# An antibody against the Scheffersomyces stipitis acetyltransferase domain

A proline sits on a loop of the target, with a tryptophan and several basic side chains nearby. The target is the N-acetyltransferase domain of mitochondrial amino-acid acetyltransferase from Scheffersomyces stipitis, and the binder is an antibody Fv. All structures and outcomes here are computed, and none has been checked by experiment.

Target sequence: FTLHNLIEDELVDKNRLVALLDDSFGKNLDTDSYFDRINNSLATLVIVGDYDGAAIITWEYSGTNKIAYLDKFAIAKKNQGLPGLADVIFKIILSSHPHELIWRSRKVNPVNKWYFERCVGSMSSPESQWRIFYTGDIFNRRIDKRRKRIVGSEAVNI

Starting design: VH: QVQLQQSGPRLVRPSQTLSLTCAISGDSGSSNRAIWSWIRQSPSRGLEWLGRTFVSFRTFNDYAVSVKSRITVNPDTSRNQFTLQLNSVTPEDTALYYCARQELDPEDGNPGPFEYWGQGTLVTVSS VL: QSALTQPASVSGSPGQSITISCTGTSSSSISDGFVNWYQQHPDKAPKVLLYEDSKRASGVSSRFSGSKSGNTASLTISGLQAEDQADYHCSSYNDDSGVVFGGGTKLTVL

Structure prediction before any mutation:
């Protein structure tokens, strides 16, 4: 696998990355506009194999705090059903952001049962169509103290 | 344009397995971008979702609580089909059975409505 | 018992507006999920009218509109026409039950 912190990295074959994203998400995804939007906030780009899968992690900011956010997770159609590729990518993501990583998914997403197995916890609110998943060492050290705060006051800011 | 064609027996005896097939046409390689469901309809219960299959980096299946002990939904991507098996049927399983498809939003993965439906198969469970 | 509650029947005259409600039950709230609406004529499969509470499907007349407030969704048909006579179904997603439907509403155009 390879790790990058810029889309414009010389070692990134941008045409192959675009093809992977188009294959995984369909041609309706405006990939050029997407890359322009994340250009200054890219934390980690993971590419696995011969562009068999990829993950795009961005920095999301709240004031001076920043949190690693899993924005895109793609596997080529030809590699779907292959044992363990998704698990390999997720291990790489977690090792790259061991302190704190979040992502979101639609409440109705069939993949959520797989996400529940890979998070420290998750949260949602009645008005939202989204569930936020979170992981990292920061949550392990603060579980007892943060449980009271997460239940009471802090769910809105994550 | 996507079309769903159903096939299977219309009469099944109690305690046997109801098996239906949904064949998909007009779909050029979008199986990992769609959720395939079985839904049935009866006068006493109205529309009832039974279960779904979603083929992604693995197969994800979800089943309604009322039938989860008896149901299997299997994709067959090589034949562009998916099947319903409902074991140990009783007369209460008599219904009009539909297969249906939801499209996924390419940007956020949000499932759309049941946009495509098969023609329906009326299955009677009777001795 | 249906997971979502709809009136069994509704009637109206041509040109009138009518509203069909869909209310979550204790086992199936709709306040935190999208509601979809389907029209079904006799001997036909359901056809999507609205999705994501209020968005019209392709080719659906602007006479059909939807809203959701709290645990109740509404389908409104304005300028009622004879071809609107059909069954109408709401649907949502519940974490514990999966996809759920209302009991259906028969609309009669008088």
């Amino acid at each position: 696998f390879t790790l990058h912190n810029l889309i414009e990295d010389e070692l990134v074959d941008k045409n192959r990355l675009v093809a992977l994203l188009d294959d995984s998400f369909g041609k309706n995804l405006d990939t050029d506009s997407y890359f322009d939007r994340i250009n200054n906030s890219l934390a980690t780009l993971v590419i696995v194999g011969d562009y068999d899968g990829a993950a795009i992690i961005t920095w999301e900011y709240s004031g001076t705090n920043k949190i690693a956010y899993l924005d895109k997770f793609a596997i080529a159609k030809k590699n779907q059903g292959l044992p363990g590729l998704a698990d390999v990518i997720f291990k790489i993501i977690l090792s790259s952001h061991p302190h704190e990583l979040i992502w979101r998914s639609r409440k109705v997403n069939p993949v959520n049962k797989w996400y529940f197995e890979r998070c420290v916890g998750s949260m949602s609110s009645p008005e939202s169509q989204w569930r936020i998943f979170y992981t990292g060492d920061i949550f392990n050290r603060r579980i007892d103290k943060r449980r009271k705060r997460i239940v009471g006051s802090e769910a809105v800011n994550i | 344009q996507v079309q769903l064609q159903q096939s299977g027996p219309r009469l099944v005896r109690p305690s046997q397995t109801l098996s239906l097939t949904c064949a998909i046409s007009g779909d050029s390689g979008s199986s990992n971008r769609a959720i395939w469901s079985w839904i049935r309809q009866s006068p006493s219960r109205g529309l009832e979702w039974l279960g779904r299959t979603f083929v992604s980096f693995r197969t994800f299946n979800d089943y309604a609580v009322s039938v989860k002990s008896r149901i299997t939904v299997n994709p067959d991507t090589s034949r562009n089909q998916f099947t319903l098996q409902l074991n140990s049927v009783t007369p209460e399983d008599t219904a009009l059975y539909y297969c249906a498809r939801q499209e996924l939003d390419p940007e956020d993965g949000n499932p759309g409505p049941f946009e495509y439906w098969g023609q329906g198969t009326l299955v009677t469970v009777s001795s | 018992q249906s997971a979502l509650t709809q009136p069994a029947s509704v009637s109206g005259s041509p040109g009138q507006s009518i509203t069909i409600s869909c209310t979550g039950t204790s086992s199936s709230s709709i306040s935190d999920g999208f509601v979809n609406w389907y029209q079904q004529h006799p001997d036909k499969a359901p056809k999507v009218l609205l999705y994501e509470d209020s968005k019209r499907a392709s080719g659906v007349s602007s006479r059909f509109s939807g809203s959701k407030s709290g645990n109740t969704a509404s389908l409104t048909i304005s300028g009622l026409q004879a071809e609107d006579q059909a069954d109408y179904h709401c649907s949502s997603y519940n974490d514990d039950s999966g996809v759920v439907f209302g009991g259906g509403t028969k609309l009669t155009v008088l």

Binder residues are marked HC (heavy chain) or LC (light chain), and unmarked residues are the target's. Numbering is sequential along each chain.

At the start, HC Ile35, HC Arg52, HC Phe54 and HC Phe60 surround that proline, Pro110. Each round alters the running best, and its changes are discarded unless we say they are kept.

## CDR-H1 and CDR-H2 around Pro110

Round 1. True or false: HC Arg33 to Met with HC Phe57 to Thr changes binding very little?

Prediction: false, modelled binding deteriorates sharply. HC Arg33's hydrogen bond to the Ser24 backbone disappears. HC Phe57 lies against Ile75, Ala86, Val111 and Trp114, whereas threonine keeps only Ala86 and Trp114 and loses a backbone hydrogen bond to Gly81. Threonine probably underfills this hydrophobic patch, though either change could be responsible.

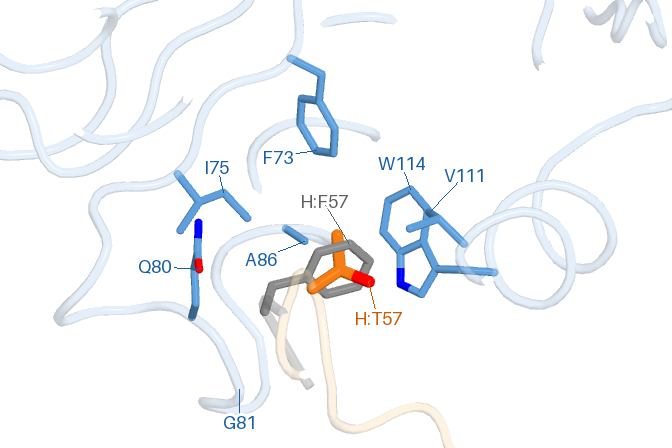
HC Phe57 to Thr near Ile75, Ala86, Val111 and Trp114, with the old side chain gray, the new one orange and target residues blue. The close-ups each come from a single predicted structure, whose polar contacts are dashed; the text goes by what most predictions agree on, which may be fewer bonds.

Round 2. Following HC Gly29 to Lys and HC Arg52 to Phe, how does the binder compare?

Prediction: it is expected to bind worse. HC Gly29 grazes Lys77, while the lysine finds no steady partner. Phenylalanine meets Pro110 as the arginine does, but HC Phe60 loses Pro110 and Lys113, and HC Asn61 loses its hydrogen bond to Lys113. The pair may unsettle CDR-H2.

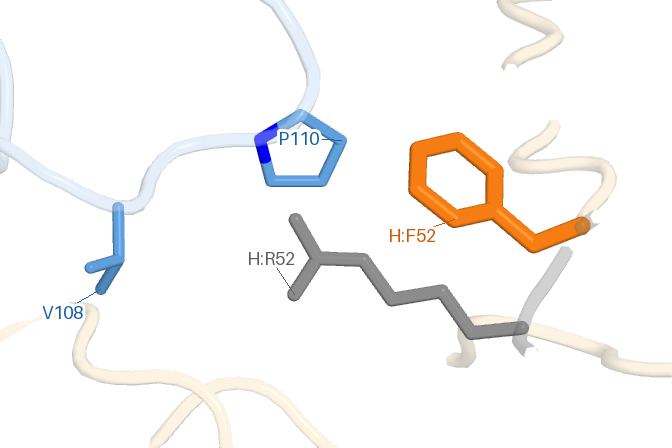
HC Arg52 to Phe beside Val108 and Pro110.

Round 3. Does the HC Phe54 to Arg variant bind more tightly or more loosely?

Prediction: far more loosely. The phenylalanine rests on Pro110 and Val111, a nonpolar surface that presumably suits a charge poorly. The variant cannot be placed reliably, so its contacts are unknown.

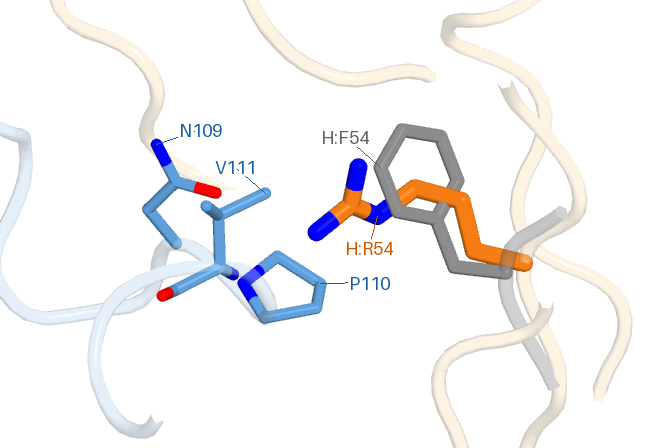
HC Phe54 to Arg, laid onto the earlier design's pose, with Asn109, Pro110 and Val111.

## CDR-L1 and CDR-H3

Round 4. Would passing over LC Phe34 to Tyr mean missing a better binder?

Prediction: no, computed binding is about the same. Either ring lies against Gln129, and the added hydroxyl brings no evident benefit. LC Asp32 loses its salt bridge to Lys107.

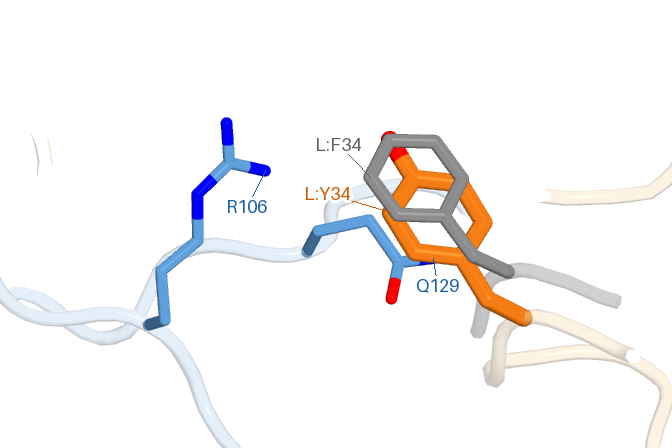
LC Phe34 to Tyr with Arg106 and Gln129.

Round 5. If we introduce HC Gly29 to Val and HC Asn110 to His, should we expect improvement?

Prediction: yes, and both are kept. The valine has no steady target contact, and histidine takes over asparagine's place against Arg106. Elsewhere HC Asn32 gains a hydrogen bond to the Ser24 backbone, HC Leu104 reaches Pro110 and HC Asp105 pairs with Lys27, while HC Phe54 loses Val111. The benefit may be indirect, through loop shape, and cannot be assigned to one change.

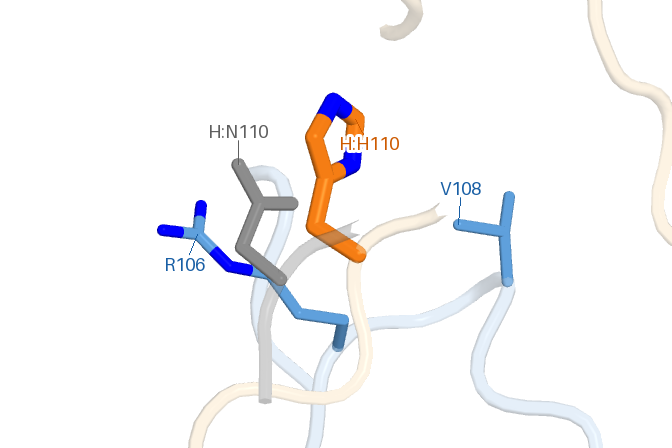
HC Asn110 to His beside Arg106 and Val108.

Round 6. What is the likely effect of HC Arg58 to Gln with HC Glu107 to Ile?

Prediction: likely no real change. HC position 58 only skims Trp114 either way. HC Glu107 forms salt bridges with Lys27 and Lys72; isoleucine gives these up, stays against Phe25 and adds Asn28 and Leu29. New packing may offset the lost charge pairs.

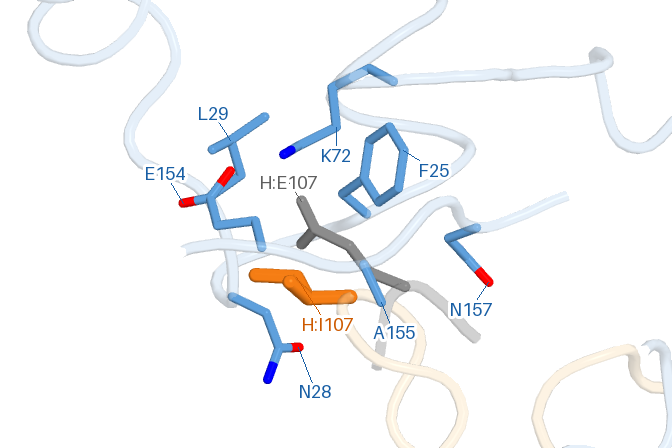
HC Glu107 to Ile among Phe25, Asn28, Leu29 and Lys72.

Round 7. True or false: HC Leu104 to Tyr makes little difference?

Prediction: false, modelled binding improves, and the tyrosine is kept. It preserves leucine's contact with Pro110 and adds a hydrogen bond to Asn109, while HC Arg33 gains contact with Gly26. Tyrosine plausibly fits because it offers both a ring for the proline and a polar group for the neighbouring amide.

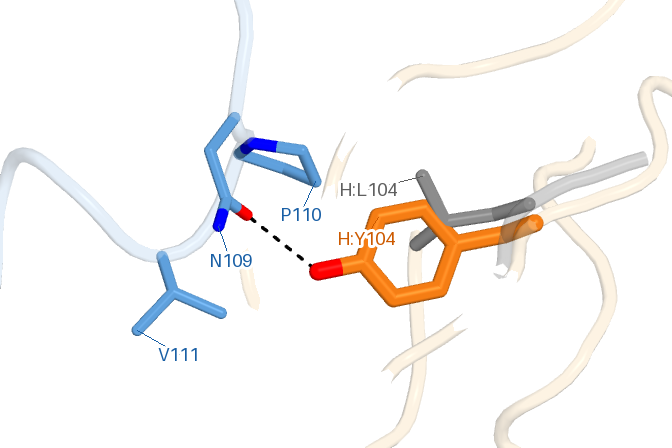
HC Leu104 to Tyr with Asn109, Pro110 and Val111.

Round 8. After LC Phe34 to Thr, how does binding compare with the running best?

Prediction: it is comparable. The ring lies against Gln129, which threonine hardly reaches. With tyrosine also tolerated, this contact seems to contribute little.

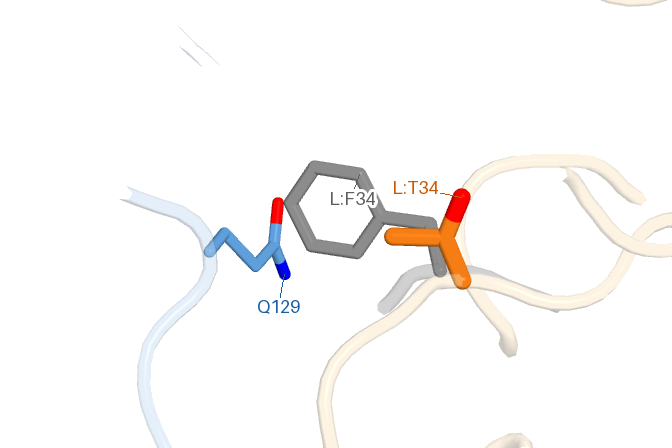
LC Phe34 to Thr beside Gln129.

## The heavy-chain loops from Ser24 to Trp114

Round 9. Does HC Phe60 to Met tighten or loosen binding?

Prediction: neither. Methionine gives up Pro110 but retains Val111, Lys113 and Trp114, so a flexible hydrophobic chain apparently substitutes for the ring. HC Arg58 gains a salt bridge to Glu117 but also approaches the like-charged Arg118.

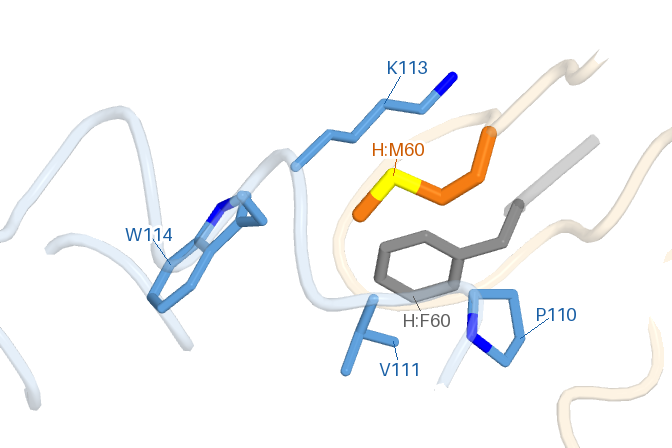
HC Phe60 to Met with Pro110, Val111, Lys113 and Trp114.

Round 10. Would skipping HC Asn32 to Gln with HC Tyr104 to Leu cost us a better binder?

Prediction: no, computed binding declines. Glutamine still touches Gln80 but lacks asparagine's hydrogen bonds to it and to the Ser24 backbone. Leucine keeps Pro110 and loses the bond to Asn109. Reversing round 7 probably explains at least part of the decline, leaving glutamine's share uncertain.

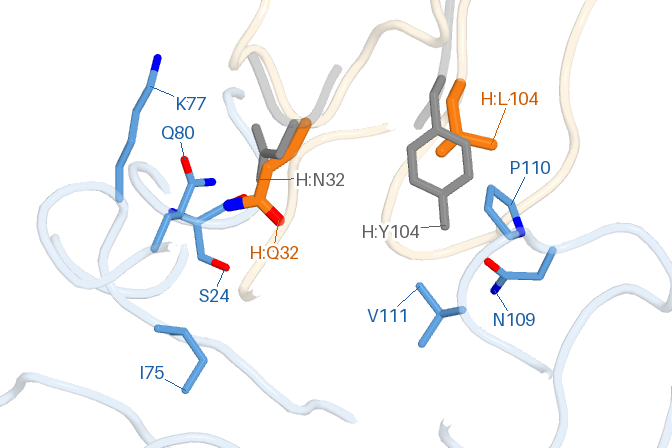
HC Asn32 to Gln and HC Tyr104 to Leu with Ser24, Gln80, Asn109 and Pro110.

Round 11. Should we expect improvement from HC Tyr104 to Leu with HC Asp108 to Ala?

Prediction: no, expect a decline. The Asn109 hydrogen bond goes again, and alanine trades aspartate's salt bridge with Arg106 for glancing contacts. Because leucine alone already fares worse than tyrosine, this pair cannot tell us what the salt bridge is worth.

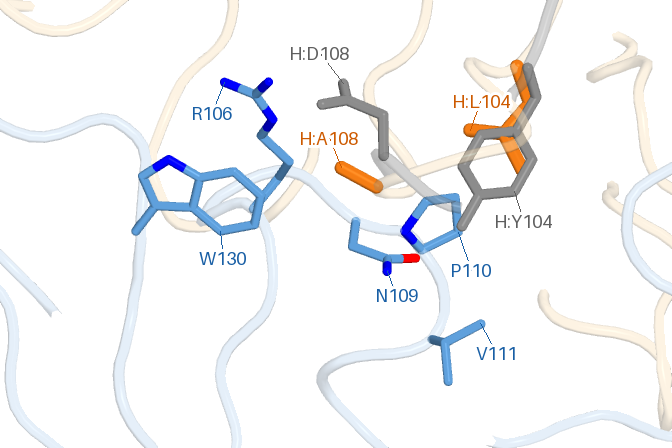
HC Asp108 to Ala and HC Tyr104 to Leu with Arg106, Asn109, Pro110 and Trp130.

Round 12. What is likely to follow from HC Ile35 to Lys with HC Pro106 to Trp?

Prediction: a large loss in binding. Lysine still meets Pro110, but brings a charge where isoleucine is nonpolar. Tryptophan keeps proline's contact with Phe25 and adds packing and a hydrogen bond at Ser24, while HC Phe57 loses Phe73 and HC His110 loses Arg106. A buried charge, excess bulk or both may outweigh the additions.

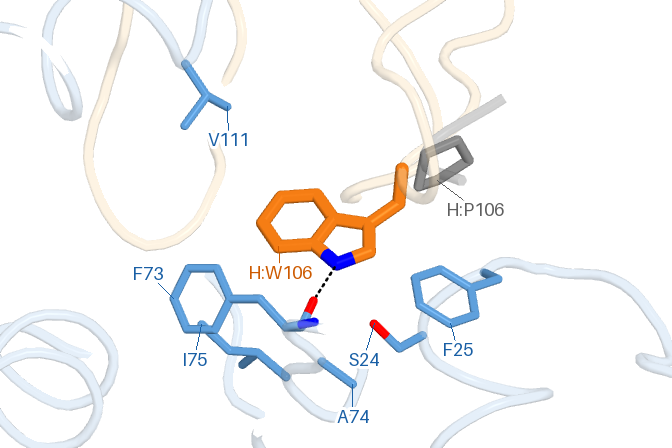
HC Pro106 to Trp near Ser24, Phe25 and Phe73.

Round 13. True or false: HC Phe60 to Leu leaves binding much as it is?

Prediction: true. Leucine holds Val111 but lets go of Pro110, Lys113 and Trp114. HC Arg58 again pairs with Glu117, which may compensate, or the ring's broad contact may matter less than it appears to.

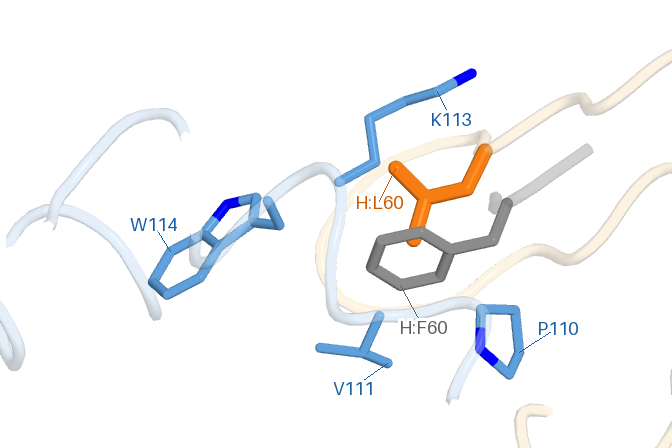
HC Phe60 to Leu with Pro110, Val111, Lys113 and Trp114.

Round 14. Following HC Arg33 to Asn and HC Pro111 to Val, how does the binder compare?

Prediction: it is expected to bind better, and both changes are kept. Asparagine preserves arginine's hydrogen bond to the Phe25 backbone and adds one to Lys77, where a neutral amide may be more welcome than a positive charge. Valine, like proline, rests on Val108. HC Asn32 switches from Gln80 to Lys77, and HC Arg52 gains a hydrogen bond to the Val108 backbone. The credit belongs to the pair.

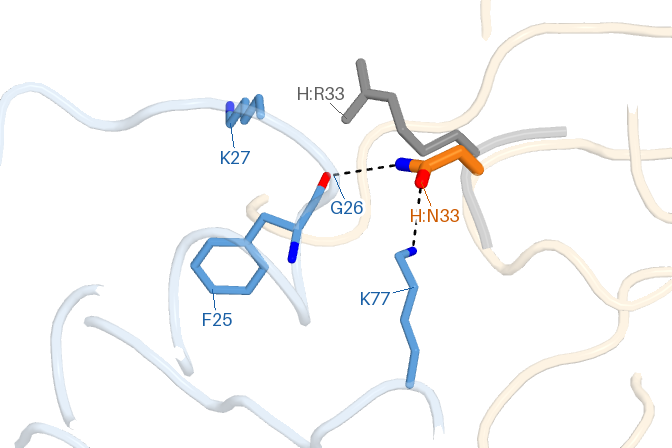
HC Arg33 to Asn with Phe25, Gly26, Lys27 and Lys77.

## Around Lys107 and Trp114

Round 15. Does the LC Asp32 to Met variant hold the target more tightly or more loosely?

Prediction: neither, it binds about as well. Aspartate forms a salt bridge with Lys107 and touches Glu127, whereas methionine simply lies against Lys107. The charge pair appears replaceable.

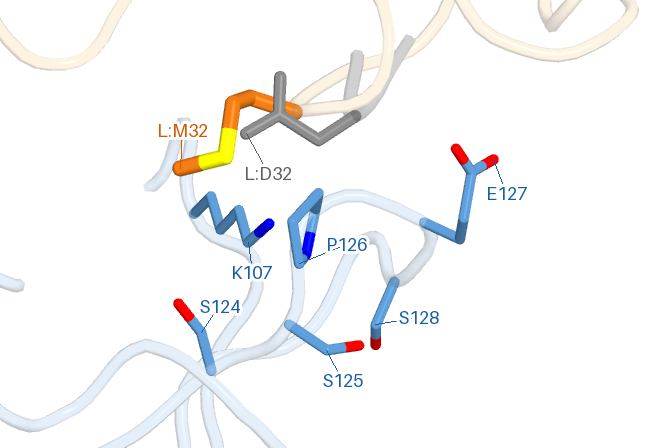
LC Asp32 to Met near Lys107, Pro126 and Glu127.

Round 16. Would leaving out HC Phe57 to Leu mean overlooking a better binder?

Prediction: no, modelled binding is similar. Leucine keeps Ala86, Val111 and Trp114 and exchanges Ile75 for Phe73. It covers more of the patch than threonine does in round 1, suggesting that hydrophobic bulk matters more here than aromaticity.

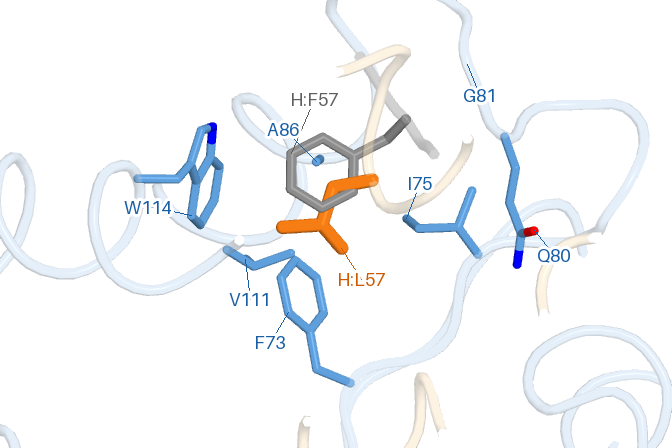
HC Phe57 to Leu among Phe73, Ile75, Ala86, Val111 and Trp114.

Round 17. If we introduce HC Arg58 to Lys, should the binder improve?

Prediction: no, expect no meaningful change. Both side chains are positive and only brush Trp114, so the target meets much the same chemistry.

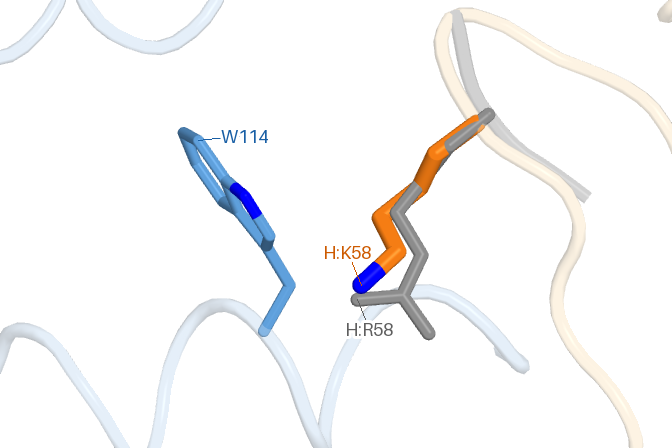
HC Arg58 to Lys beside Trp114.

## The whole interface

The overall best is the round 14 design, predicted to bind far better than the start. It carries HC Gly29 to Val, HC Arg33 to Asn, HC Leu104 to Tyr, HC Asn110 to His and HC Pro111 to Val.

Final design: VH: QVQLQQSGPRLVRPSQTLSLTCAISGDSVSSNNAIWSWIRQSPSRGLEWLGRTFVSFRTFNDYAVSVKSRITVNPDTSRNQFTLQLNSVTPEDTALYYCARQEYDPEDGHVGPFEYWGQGTLVTVSS VL: QSALTQPASVSGSPGQSITISCTGTSSSSISDGFVNWYQQHPDKAPKVLLYEDSKRASGVSSRFSGSKSGNTASLTISGLQAEDQADYHCSSYNDDSGVVFGGGTKLTVL

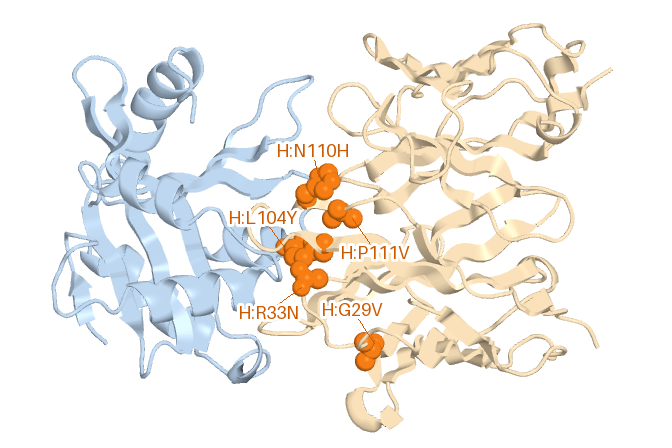
The final complex, with the target pale blue, the binder pale orange and side chains that differ from the start as orange spheres.

What does this target want from a binder? The predictions favor nonpolar cover over Pro110 and the patch around Val111 and Trp114. That means phenylalanine at HC 54, phenylalanine or leucine at HC 57, and phenylalanine, methionine or leucine at HC 60. The clearest single preference among the gains is tyrosine at HC 104, which touches Pro110 while hydrogen bonding to Asn109.

Around this core, they favor asparagines at HC 32 and HC 33, facing Lys77 and the backbone of Ser24 and Phe25, along with HC Val29, HC His110 and HC Val111, although all that evidence comes from paired changes. Acidic CDR-H3 residues complement Lys27, Lys72 and Arg106, but no individual salt bridge is shown to be essential. HC 58, LC 32 and LC 34 tolerate the substitutions tried.

The predictions argue most directly against arginine at HC 54. They also disfavor, as pairs, HC Met33 with HC Thr57, HC Lys35 with HC Trp106, and HC Lys29 with HC Phe52. The likely hazards are new positive charge against Pro110, too small a side chain in the hydrophobic patch, and crowding near Phe25.